Substitutions in an antibody Fv against an AlpA family phage regulatory protein

The target, an AlpA family phage regulatory protein from Pseudomonadota, had the sequence: MTEHELRAQLLERYGPVLGGGELRKVLGFSTAGAFRQATLRGTVPVPTFTVPNRRGRFALTQEVARWLYERRRTAIVPA

The starting Fv had the sequence: VH: QVQLQQSGAELVRPGTSVKVSCKASGYTSPLDEIEWIKQRPGQGLEWIGVILMHLDLINYNEKFRVKATLTADKSSSTAYMQLSSLTSDDSAVYFCARSDYYYWGQGTLVTVSA VL: DIVMTQAAPSVPVTPGESVSISCRSSKSLLNSYGDIDFFWFLQRPGQSPQVLIYRATKRFSGVPDRFSGSGSGTAFTLRISRVEAEDVGVYYCMQTLESPFTFGSGTRLEIK

The starting site spanned the target's N-terminus and first helix (M1 to R13), K25 and V26, and a later helix bearing R71, R72 and R73. Binder residues are marked heavy or light, and unmarked residues are the target's. Numbering is sequential along each chain. Nothing was measured in a laboratory: all structures and effects were computed predictions.

The first mutant combined heavy H54D, heavy I58T and light F101T. The original residues, respectively, hydrogen-bonded to the K25 backbone, made a backbone hydrogen bond to Q9, and lay against T2. The predicted effect was much weaker binding. The complex could not be modelled reliably, so no contacts explained the loss.

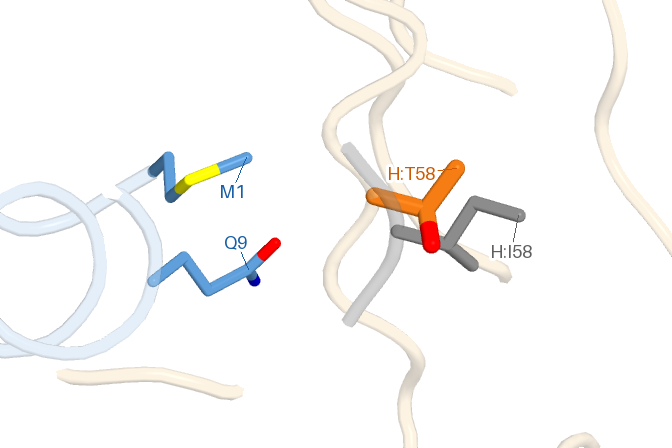
Heavy I58T is shown near M1 and Q9, with the old side chain gray, the new one orange and target residues blue. Dashes in these pictures mark polar contacts in a single prediction; some don't hold up in repeat predictions, and the text doesn't count them.

Light S61V, S99K and F101L replaced a serine without a stable contact, a serine hydrogen-bonded to E5, and the ring against T2. Predicted engagement of the target waned. The valine reached P78 and the lysine formed a salt bridge with E5, but the leucine only grazed T2. Lost packing there, and by the heavy chain at Q9, may have outweighed the gains.

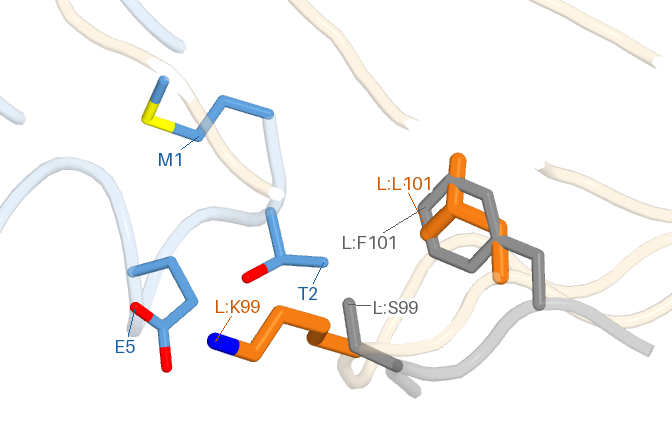
Light S99K and F101L are shown with M1, T2 and E5.

Heavy L31S, heavy L57F and light D35M altered a leucine against L68 and R72, a leucine against Q9, L10 and R13, and an aspartate paired with R73. In the predictions, the set appeared neutral. The serine hydrogen-bonded to R71, the phenylalanine added M1, and the methionine lay along R73, perhaps offsetting the lost salt bridge and packing.

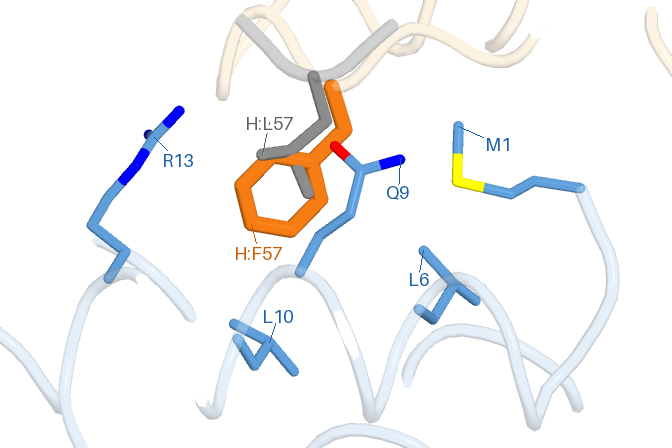
Heavy L57F is shown among M1, L6, Q9, L10 and R13.

Heavy D100E lengthened an acidic residue that only brushed I76. Relative to the running best, still the starting Fv, it was predicted to be neutral for binding. The glutamate formed a salt bridge with R72, which may have added little because heavy E33 already paired with that arginine.

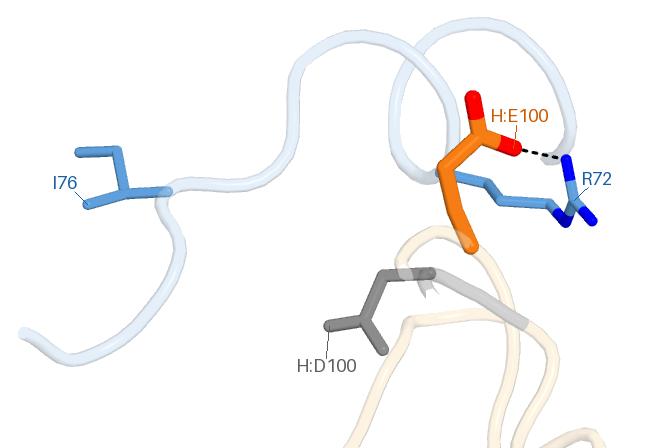
Heavy D100E is shown with R72 and I76.

Light F101W enlarged the ring resting on T2. Binding was predicted to be neither stronger nor weaker. The tryptophan covered M1 as well as T2, but heavy V50 lost M1, suggesting that one contact had been traded for another.

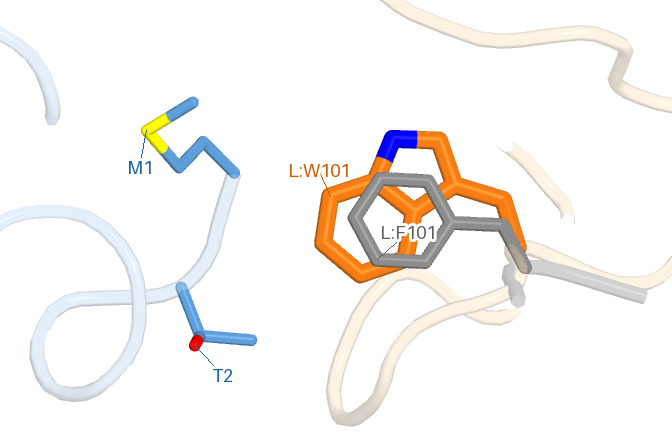
Light F101W is shown beside M1 and T2.

The next mutant joined light F101W, at the T2 contact, to heavy L31V and E33F. The leucine had touched L68 and R72, and the glutamate had formed a salt bridge with R72. Modelled engagement intensified, and this became the running best. The valine met W67 and L68, both new rings lay against R72, and heavy E35 took over the salt bridge. Surrounding the arginine with aromatic surface while still balancing its charge may have helped, although no single substitution could be credited.

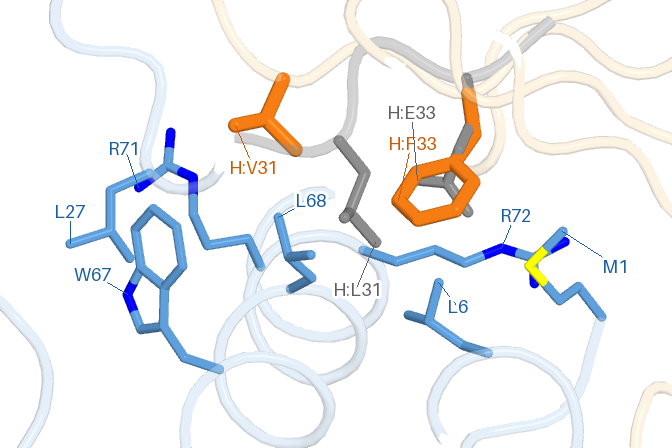
Heavy L31V and E33F are shown near W67, L68, R71 and R72, with the old binder laid onto the new pose.

Heavy F33S, light N31Y and light D35L changed the new ring on R72, an asparagine grazing R73, and the aspartate paired with R73. Together they appeared to compromise predicted binding. The serine hydrogen-bonded to R72 and the tyrosine reached E3 and Y69, while the leucine found no lasting partner. Giving up both the ring and the R73 contact was a plausible cause.

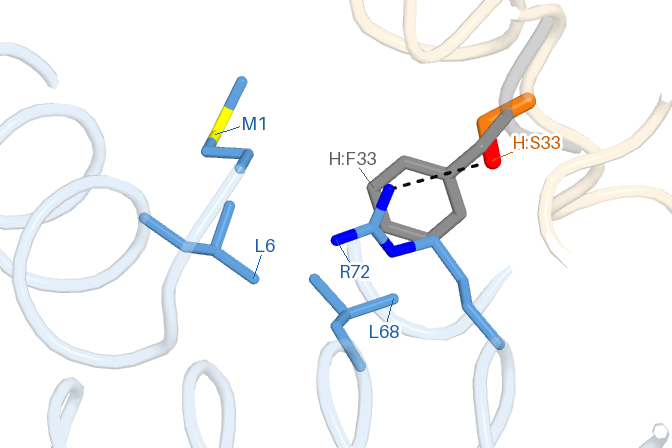
Heavy F33S is shown with M1, L6, L68 and R72.

Heavy D100E was then made in the running best, where the aspartate skimmed A75 and I76. It was computed to be beneficial for binding and was kept. The glutamate lay against R72 and R73 and formed a salt bridge with R72. The same substitution had been neutral earlier, so its longer reach probably became useful once heavy E33 no longer supplied a nearby negative charge.

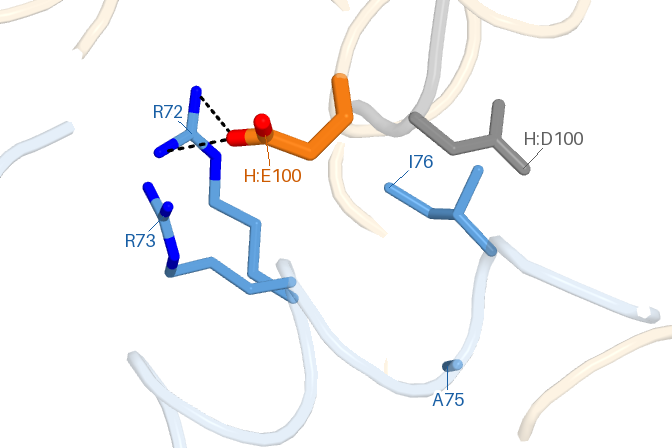
Heavy D100E is shown with R72, R73, A75 and I76.

Heavy I58T, heavy Y102Q and light Y54F replaced an isoleucine whose backbone bonded to Q9 and two tyrosines without stable contacts. The predicted effect was stronger binding, and all three were carried forward. The threonine kept the Q9 bond, while the glutamine bonded to the A75 backbone and touched I76. The phenylalanine, a framework residue, lay against I76, V77 and P78, and light R59 gained a backbone-to-backbone bond with A79. The benefit plausibly came from holding the target's nonpolar C-terminal tail.

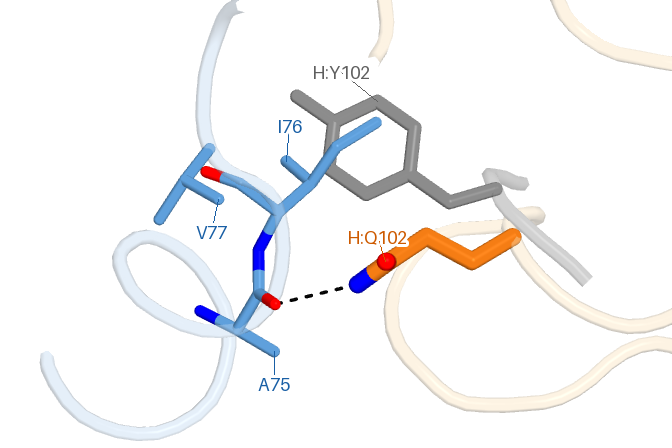
Heavy Y102Q is shown with A75, I76 and V77.

Heavy T58L, light F54S and light F60Y changed the threonine bonded to Q9, the ring spanning I76 to P78, and another ring on I76. Predicted engagement waned. The backbone bond to Q9 survived, but neither new light-chain residue held the target, and heavy Q102 lost its bond to A75. More polar side chains probably suited the tail poorly.

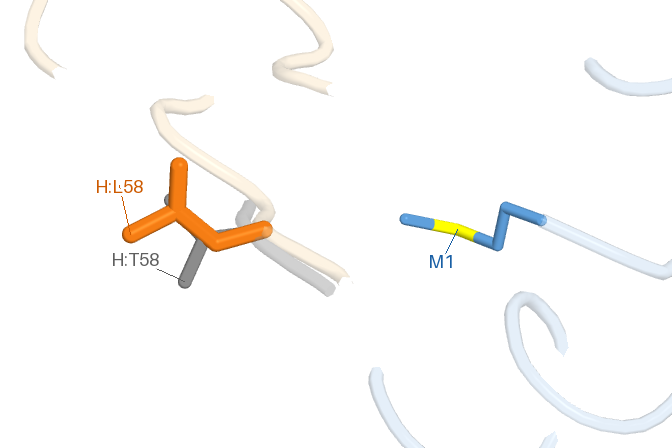
Heavy T58L is shown with M1.

Light F54I, R55L and S99L replaced that same ring spanning the tail, an arginine bonded to the R73 backbone despite their like charges, and the serine bonded to E5. They appeared to compromise predicted binding severely. The isoleucine lost the tail, light L55 scarcely reached R73, and light L99 met T2 instead of E5. Nonpolar character alone seemed unable to replace a flat ring and specific hydrogen bonds.

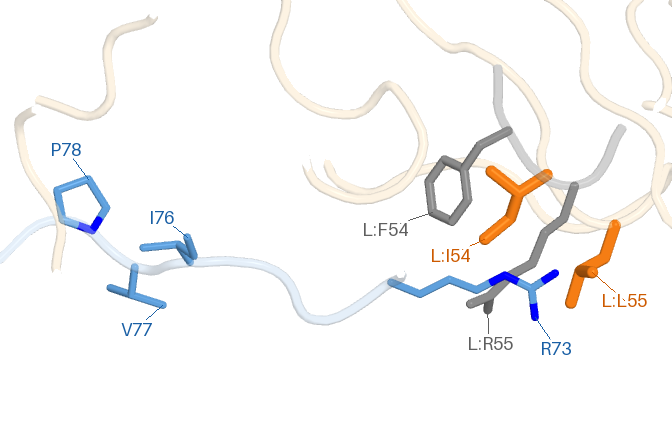
Light F54I and R55L are shown with R73, I76, V77 and P78.

Light N31V, K58I and R59S altered an asparagine with no lasting contact, a lysine grazing P78, and the arginine whose backbone bonded to A79. Relative to the running best, they were predicted to be detrimental to binding. The isoleucine settled on P78, the serine kept the A79 bond, and the valine stayed unengaged. The cost may have been indirect, since light Y33 lost its E3 bond and Y69 packing, and heavy V31 lost R71.

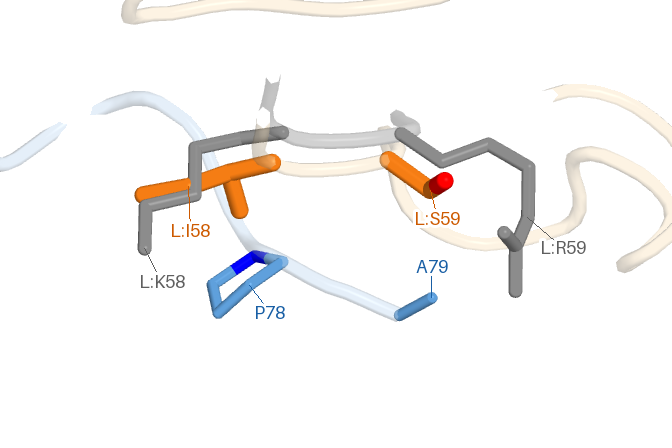
Light R59S and K58I are shown with P78 and A79.

Light N31D changed that unengaged asparagine alone. Binding was expected to be neither stronger nor weaker. The aspartate also found no stable partner, which probably explained why its charge mattered little.

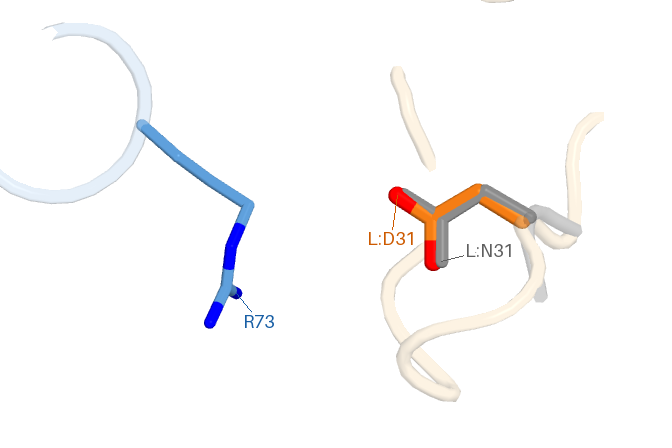
Light N31D is shown with R73.

Heavy P30I, heavy L52F and light F60L replaced a proline on G28, a leucine just reaching L6 and L68, and a ring on I76. Modelled engagement intensified, making this the running best. The isoleucine touched W67 as well as G28, the phenylalanine rested against L6 and L68, and the new leucine retained I76. Better filling of the nonpolar surface between the target's helices was a reasonable explanation, though the substitutions were not tested separately.

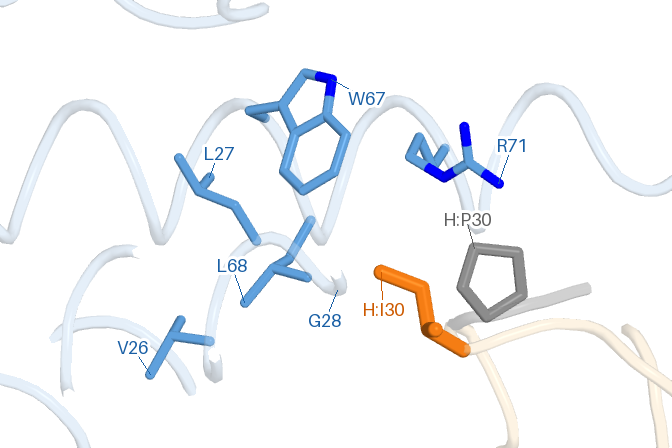
Heavy P30I is shown among V26, L27, G28, W67, L68 and R71.

Light F39R, S61A and S99F changed a ring brushing I76, a serine brushing V77 and A79, and the serine bonded to E5. They appeared to compromise predicted binding greatly. No reliable arrangement of the complex emerged, leaving the cause unresolved.

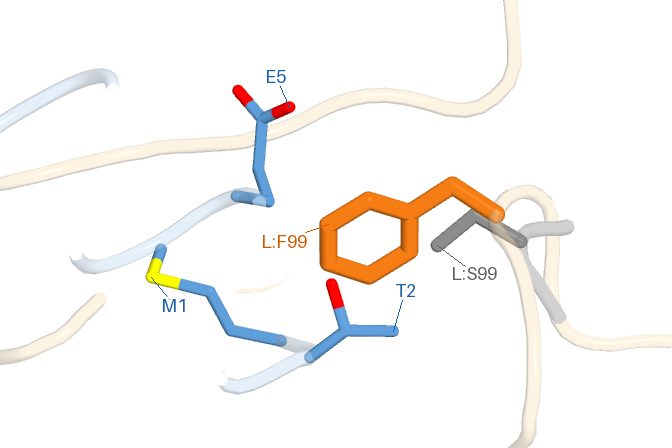
Light S99F is shown with M1, T2 and E5.

Heavy I30P, heavy L57F and light W101Y replaced the isoleucine on G28 and W67, the leucine on Q9 and R13, and the tryptophan on M1 and T2. Relative to the running best, they were computed to be very detrimental to binding. The proline only grazed R71, and the tyrosine exchanged packing for a bond to the M1 backbone. The phenylalanine spread onto M1, L6 and L10, but heavy D56 lost its backbone bond to R13. Because heavy L57F and that loss had also occurred in a neutral mutant, reduced packing at the other two positions seemed the likelier cause.

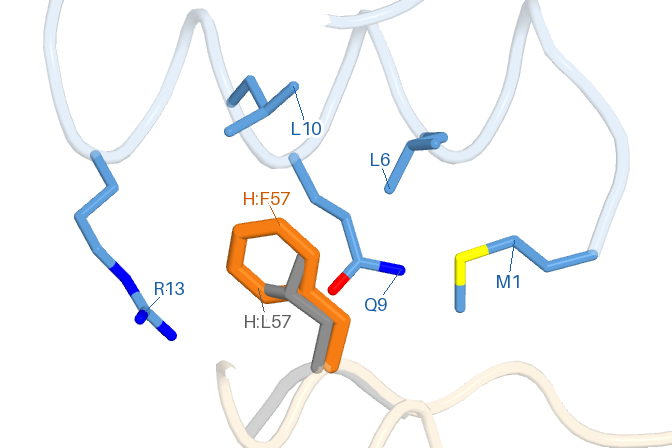
Heavy L57F is shown with M1, L6, Q9, L10 and R13.

The best design overall carried heavy P30I, L31V, E33F, L52F, I58T, D100E and Y102Q, with light Y54F, F60L and F101W. Its interface was modelled confidently, and it was predicted to bind far better than the starting Fv. Its sequence was: VH: QVQLQQSGAELVRPGTSVKVSCKASGYTSIVDFIEWIKQRPGQGLEWIGVIFMHLDLTNYNEKFRVKATLTADKSSSTAYMQLSSLTSDDSAVYFCARSEYQYWGQGTLVTVSA VL: DIVMTQAAPSVPVTPGESVSISCRSSKSLLNSYGDIDFFWFLQRPGQSPQVLIFRATKRLSGVPDRFSGSGSGTAFTLRISRVEAEDVGVYYCMQTLESPWTFGSGTRLEIK

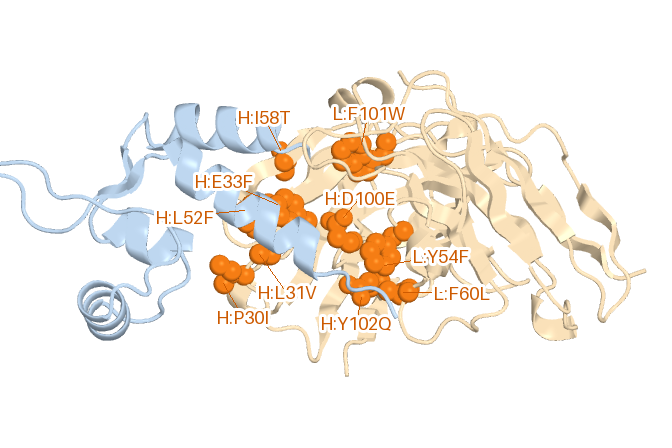
The whole final complex is shown with the target pale blue, the binder pale orange and the side chains that differ from the start as orange spheres.

The predictions favored meeting the target's arginines with both aromatic and acidic side chains: heavy F33 and E100 at R72, and light Y33 and D35 at R73. Nearby they favored nonpolar bulk, with heavy I30 on G28 and W67, heavy V31 along R71 and R72, heavy F52 on L6 and L68, and light W101 on M1 and T2. The tail was best held by an aromatic ring at light 54, a nonpolar residue at light 60, and a glutamine at heavy 102 bonding to its backbone. Hydrogen bonds from heavy H54 to K25 and V26, and from the adjoining heavy-chain backbone to Q9 and R13, supported the rest of the interface.

The predictions disfavored mutants that put serine at heavy 33, removed the ring at light 54, added a hydroxyl at light 60, removed light R55 or restored proline at heavy 30. Every mutant that replaced light S99, a small hydrogen-bonding partner of E5, also fared worse. Most of these preferences came from grouped substitutions. Only heavy D100E showed a predicted benefit in isolation, and that depended on the residues around it.